# Designing a nanobody against a lysine-rich strand surface on a PepSY domain-containing protein

## The site and the starting interface

The most distinctive residue of this site is a strand lysine that offers a binder two things at once: a positive charge to pair with and a long carbon chain to pack against. It belongs to a PepSY domain-containing protein from Gammaproteobacteria, and the binder is a nanobody. Everything below about structure or binding was computed from modelled complexes of the two proteins; nothing was measured.

Target sequence: MKTLIKYLCIVFLLMVSRNIYAAPVNISQQQAASIAQQVNAGRVLGVKRKGDTYQVKILLGNGEVKIIQVDVSSGKIK

Starting nanobody: QVQLVESGGGLVQAGGSLRLSCTASGYILGVDFEAWYRQAPGKERELVAAIFSDGGAMYADSVKGRFTISRDNTKNTVSLQMDSLKPEDTAVYYCNAFRYSPDDDDDESFWGQGTQVTVSS

The two are predicted to dock like this:
């Protein structure tokens, strides 16, 4: 009885420990689109990932289609 | 090959109306927007109106409330209704269709040859 409880607690702690450490999470494509729109008002046409950046295409109000590069890890516009 | 053909341009007096039409001659699958641009002599080409795949529209401030973009998917036709025309609306109007390509760098942009709109005072 007591020995089984110890093993269940250890297994539970190991499962919890795995979930406590969260690696930094990359920003999502939707977050990248929102970030790009904050500095360039327009309509987002699409997002694709190229390595460590998101390529966000926007139709601007002046009719230009522009690519905004957003860093995948930091969200900074390059 | 996809070709865009504009029609409906011409000469009209200020305050008048015109309706431009743009018809695609082939299939354009996955188009993200269709638009009308215009270019007056000595000026840069500017967006007039765009209609998106979800049916939303975007207008230049100079034409809001006067122009209406619409799409008929059964006829591959995009139209621009132009009301309360002003001399400053005088330009060549170009139809455009744009397809974003998420898998490569080759976005596709299709342009018509343009139709002249002249608004006399």
């Amino acid at each position: 009885m007591k020995t089984l409880i110890k093993y269940l607690c250890i297994v539970f702690l190991l499962m919890v420990s795995r979930n406590i450490y969260a690696a930094p999470v990359n920003i999502s494509q939707q977050q990248a689109a929102s970030i790009a729109q904050q500095v360039n008002a327009g309509r987002v046409l699409g997002v694709k990932r190229k390595g460590d950046t998101y390529q966000v295409k926007i139709l601007l109000g002046n009719g230009e289609v522009k690519i905004i590069q957003v860093d995948v890890s930091s969200g900074k516009i390059k | 090959q996809v070709q865009l053909v504009e029609s409906g341009g011409g000469l009209v007096q200020a305050g008048g109306s015109l309706r431009l039409s743009c018809t695609a001659s082939g299939y354009i699958l996955g188009v993200d927007f269709e638009a009308w641009y215009r270019q007056a002599p000595g000026k840069e080409r500017e967006l007039v109106a765009a209609i998106f795949s979800d049916g939303g529209a975007m207008y230049a401030d100079s034409v809001k409330g006067r122009f209406t973009i619409s799409r008929d998917n059964t006829k591959n036709t995009v139209s621009l209704q132009m009301d309360s025309l002003k001399p400053e609306d005088t330009a060549v109007y170009y139809c455009n269709a744009f397809r974003y390509s998420p898998d490569d760098d080759d976005d596709e942009s299709f342009w018509g040859q343009g139709t002249q709109v002249t608004v006399s005072s």

The lysine is K57 of the target. In the starting model, the binder's CDR3 reached it twice: Y100 packed on it, along with the target's L45 and G46, and D107 formed a salt bridge with it. Nearby, binder D105 paired with target K48 and K50, and the backbone of binder D104 hydrogen-bonded to K48. The greasy part of the site, target L45, L59 and V65, was covered by binder F33 (CDR1), F52 and M58 (CDR2) and F98 (CDR3). Binder D54 (CDR2) formed a salt bridge with target R43, while framework residues Y37 and L47 sat against G63.

## Y100 and its neighbours

The first variant was A50F + Y100R. It seemed, by prediction, to bind the target far less strongly than the incumbent, which stayed in place. A50, in CDR2, had only grazed target L59, whereas Y100 packed on L45, G46 and K57. The new model gave no dependable placement for either side chain. Arginine probably suited this spot poorly because it brought positive charge towards K57 and K48.

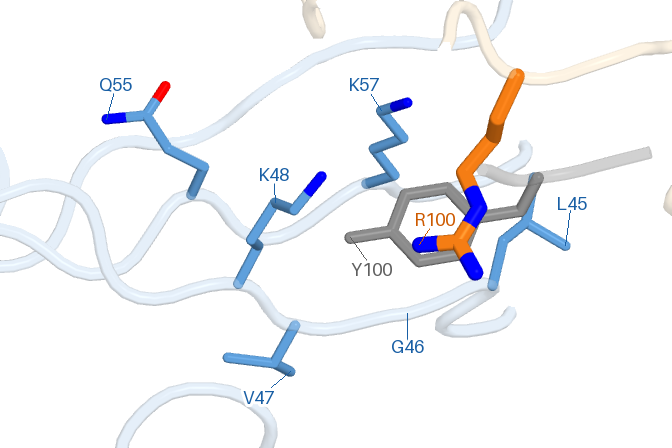
Close-up of Y100R, with the old side chain in gray, the new one in orange and target residues L45, G46, V47, K48, Q55 and K57 in blue. Throughout, dashed lines are the polar contacts of just the one model drawn; some don't hold up in repeat predictions, and the text doesn't count them.

Following D32G + F52V + D54L + Y100F, the modelled complex showed severely impaired binding, so the incumbent was kept. D32 in CDR1 had made slight contact with target L45, F52 had packed on R43 and L59, and D54 had held R43 by charge. Leucine cannot form that salt bridge, and valine offers less surface than phenylalanine, which may have contributed. With four mutations and no reliable pose, the loss cannot be divided among them.

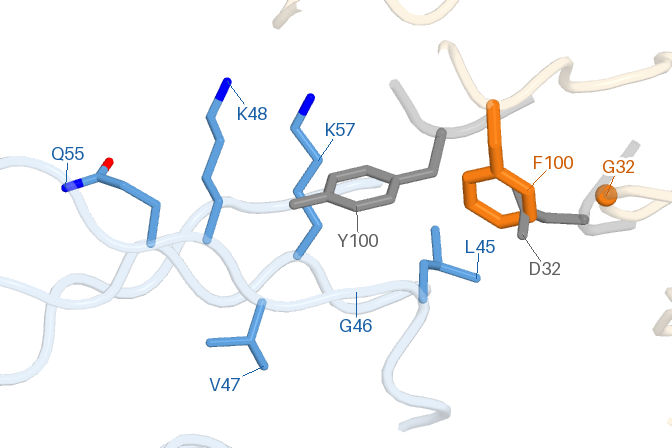
Close-up of Y100F and D32G, laid onto the earlier design's pose, near target residues L45, G46, V47, K48, Q55 and K57.

For this binder, F52L + D54H + F98T + Y100I was predicted to hinder binding badly, and the incumbent remained. F98 in CDR3 had packed on target L45 and V65; threonine there is smaller and more polar. Three aromatic side chains were lost together, a likely cost on a surface covered largely by aromatics, though the interface was not modelled with confidence.

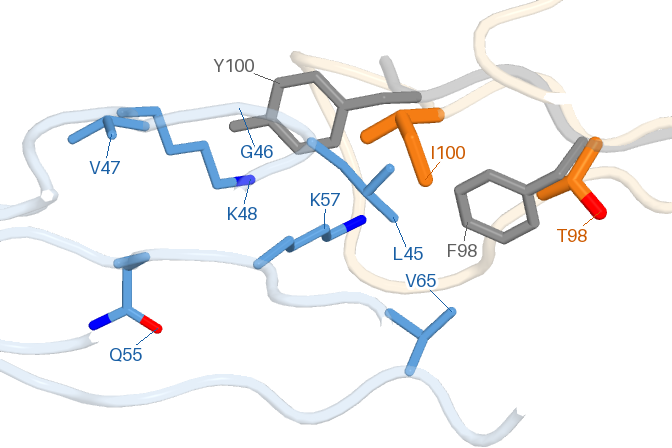
Close-up of Y100I and F98T near target residues L45, G46, V47, K48, Q55, K57 and V65.

Predicted binding after F52M + F98N + Y100F + D104S was worse than that of the incumbent, which was not replaced. F98N put a polar side chain where phenylalanine had met L45 and V65, a plausible part of the loss. D104 had contacted K48 through its backbone, so its side chain was not the source of that hydrogen bond. None of the new contacts could be trusted.

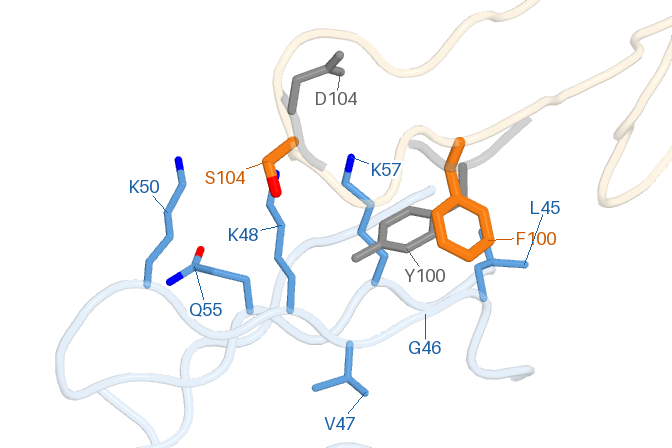
Close-up of Y100F and D104S, laid onto the earlier design's pose, near target residues L45, G46, V47, K48, K50, Q55 and K57.

## CDR2, CDR1 and the acidic side of CDR3

With F52R introduced alone, the predicted verdict for binding was a large impairment, and the incumbent stood. F52 had packed on target R43 and L59 from CDR2. Arginine probably failed to replace it because it set a positive charge beside R43. The model could not fix its position, but here the loss belongs to one mutation.

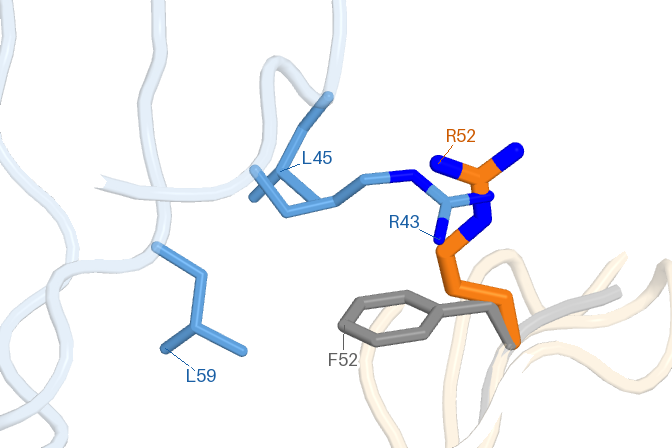
Close-up of F52R, laid onto the earlier design's pose, near target residues R43, L45 and L59.

F33H + D107S was predicted to render the binder less potent than the incumbent, which was retained. F33 had covered target L45 and L59 from CDR1, and D107 had both packed on K57 and paired with its charge. Serine has no charge to offer K57, a likely handicap, but the two mutations were not separated and the new interface was uncertain.

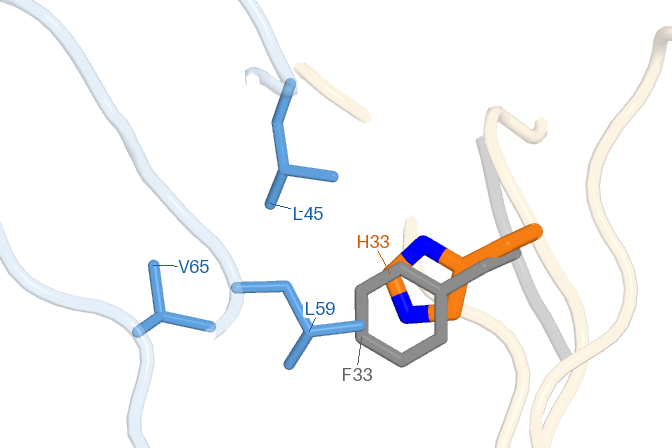
Close-up of F33H near target residues L45, L59 and V65.

The A50H + F52M + D54Q + Y100E variant seemed, by prediction, to bind far less strongly than the incumbent, so it was set aside. Glutamate at 100 could in principle attract K57, yet it gave up the aromatic surface that had packed there. Glutamine at 54 likewise lacked the charge that had paired with R43. No confident arrangement emerged, leaving the individual contributions open.

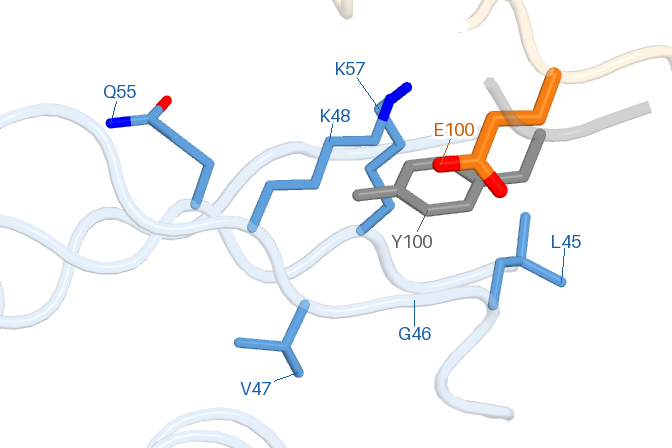
Close-up of Y100E near target residues L45, G46, V47, K48, Q55 and K57.

Following F52Y + D105Q, the modelled complex showed severely impaired binding, and the incumbent was unchanged. Tyrosine kept an aromatic ring at 52, facing R43 and L59. Glutamine at 105, however, removed the negative charge that had bridged K48 and K50, which may explain part of the drop. The pose was unreliable and neither mutation was tested alone.

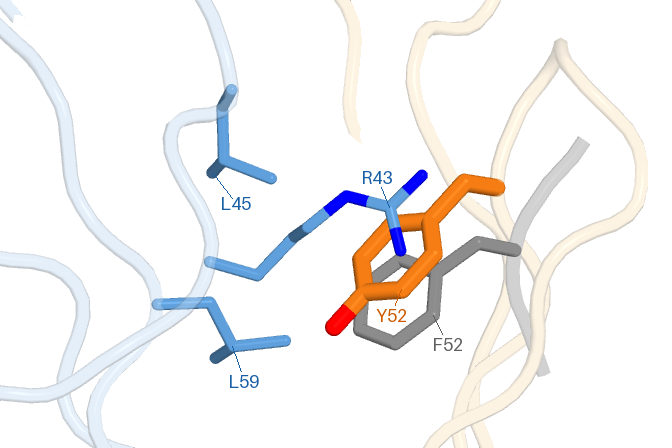
Close-up of F52Y near target residues R43, L45 and L59.

For this binder, M58W + Y100Q + P102D + D107Y was predicted to hinder binding, and the incumbent held. M58 in CDR2 had packed on L59, and P102 in CDR3 had lightly touched K48. Y100Q removed an aromatic contact with K57, and D107Y removed a salt bridge to the same lysine; together these probably hurt. The model did not show where the replacements settled.

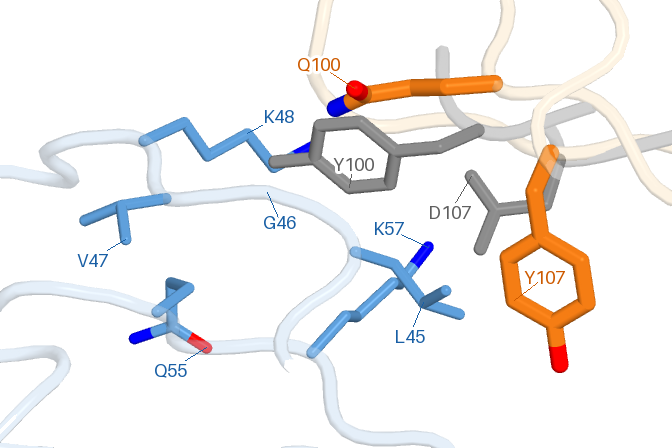
Close-up of Y100Q and D107Y, laid onto the earlier design's pose, near target residues L45, G46, V47, K48, Q55 and K57.

## Position 100 alongside CDR1

Predicted binding after D32N + Y100W was better than that of the incumbent, and this variant took its place. W100 packed on target G46, K48 and K57, exchanging tyrosine's contact with L45 for one with K48. N32 still only brushed L45, while the unchanged F52 now reached L45 as well. Tryptophan's larger aromatic surface probably suited the lysine chains, although D32N was never separated from it.

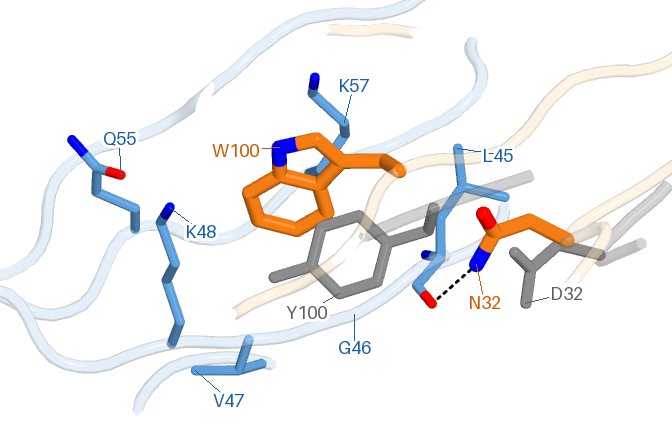
Close-up of Y100W and D32N near target residues L45, G46, V47, K48, Q55 and K57.

If F52Y + F98M + W100Y + D104S was introduced into this new incumbent, the predicted verdict was a large impairment, so none of it was carried forward. W100Y gave back the larger aromatic, and F98M replaced the ring over L45 and V65 with a flexible chain. Those changes may have weakened the packing, but the uncertain pose does not show which mutation mattered most.

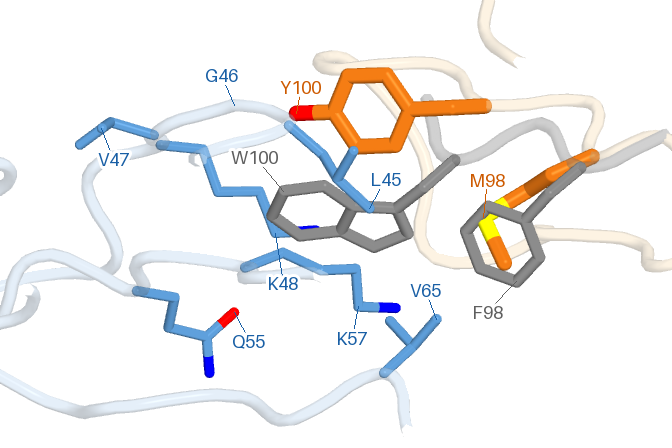
Close-up of W100Y and F98M, laid onto the earlier design's pose, near target residues L45, G46, V47, K48, Q55, K57 and V65.

## The CDR3 tip and the R43 edge

D54A + P102I + D103E + D104N was predicted to render the binder more potent than the incumbent, and it became the new one. A54 lost the salt bridge with target R43, but the backbone of neighbouring G55 now hydrogen-bonded to R43. I102 kept its backbone hydrogen bond to K48 and added side-chain packing there, a plausible benefit of its greasy surface. E103 and N104 made no lasting contact with the target. Credit remains shared.

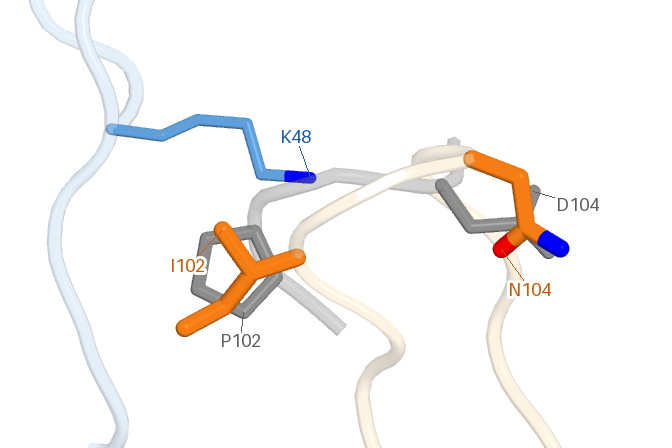
Close-up of P102I and D104N near target residue K48.

The G55E + I102W variant seemed, by prediction, to bind less strongly than the incumbent, which was kept. E55 preserved the backbone hydrogen bond to R43. W102 spread over target G46, V47, K48 and Q55, but W100 lost its packing on V47 and K48, and N32 lost a side-chain hydrogen bond to the backbone of L45. The second bulky tryptophan probably crowded the first.

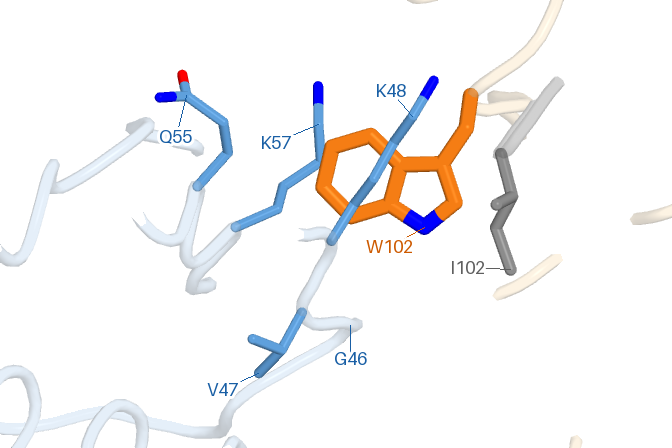
Close-up of I102W near target residues G46, V47, K48, Q55 and K57.

## F33 and the hydrophobic patch

Following F33M alone, the modelled complex showed severely impaired binding, and the incumbent stayed. F33 had packed on target L45, L59 and V65; M33 kept only L59. W100 gained contacts with L45, but N32 and Y37 lost their hydrogen bonds to the backbones of L45 and G63, and F98 came off L45. Methionine's lack of an aromatic ring probably left the patch less well covered.

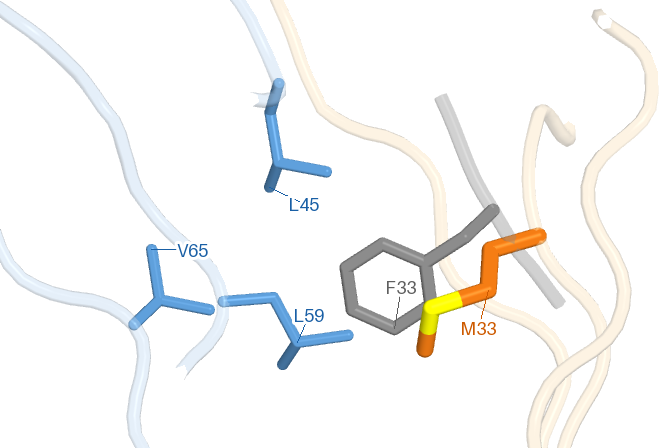
Close-up of F33M near target residues L45, L59 and V65.

## CDR3 beyond the main contacts

For this binder, S109N alone was predicted to help binding, and it was carried forward. Neither the serine nor the asparagine at this CDR3 position steadily touched the target, so the contacts do not explain the gain.

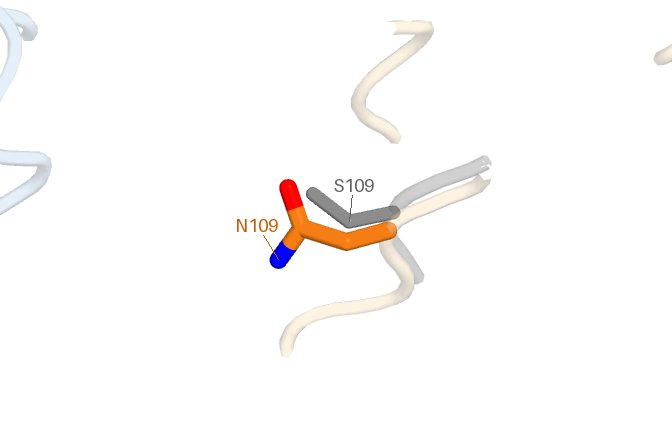
Close-up of S109N, where no target residue is close enough to be drawn.

Predicted binding after S101D alone was about on par with that of the incumbent, which was kept. The backbone of S101 had hydrogen-bonded to target K48; D101 lost that contact, while I102 gained a backbone hydrogen bond and packing on the same lysine. This exchange may account for the near-even result.

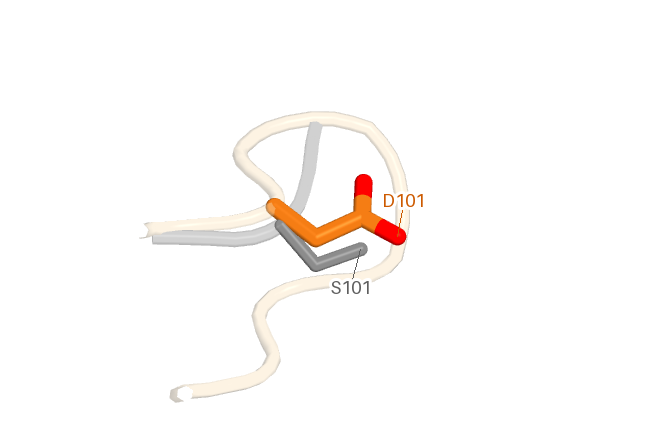
Close-up of S101D, where no target residue is close enough to be drawn.

## What this target wants from a binder

The overall best was the S109N variant, which also carried D32N, D54A, Y100W, P102I, D103E and D104N. It was predicted to bind far better than the starting design.

Final nanobody: QVQLVESGGGLVQAGGSLRLSCTASGYILGVNFEAWYRQAPGKERELVAAIFSAGGAMYADSVKGRFTISRDNTKNTVSLQMDSLKPEDTAVYYCNAFRWSIENDDDENFWGQGTQVTVSS

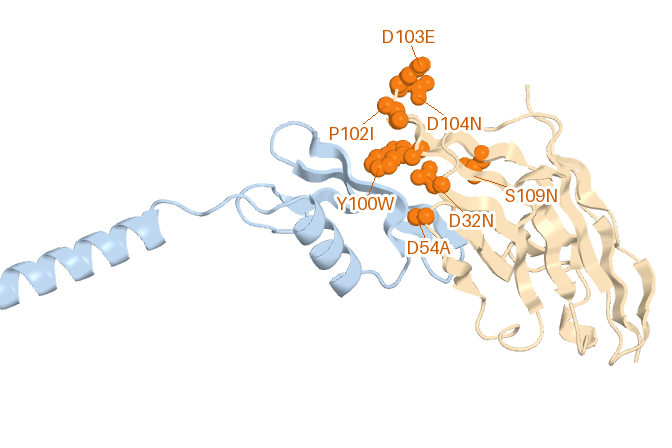
The whole final complex, with the target in pale blue, the binder in pale orange and the side chains that differ from the start as orange spheres.

The predictions favor an aromatic floor over target L45, L59 and V65. Phenylalanine at binder position 33 has the clearest support, since methionine alone cost a great deal. Phenylalanine at 52 is also favored: arginine alone was very damaging, and every other replacement arrived in a losing combination. F98 deserves the same caution, though its replacements were never tested singly.

At position 100, the predictions favor a large aromatic, with tryptophan the best supported, packed along target K48 and K57. Its benefit is still tied to D32N. Positive, acidic, polar and aliphatic replacements for the original tyrosine all appeared in losing variants. A second tryptophan at 102 is best avoided beside W100; isoleucine there belonged to a winning set.

Keeping acids at 105 and 107 is sensible, because they pair with K48 and K50, and with K57, respectively. Their losses were seen only alongside other mutations. The acid at 54 looks dispensable in the context where alanine replaced it and the backbone of G55 held R43. Position 101 tolerated aspartate, and 109 favored asparagine for reasons the contacts leave open.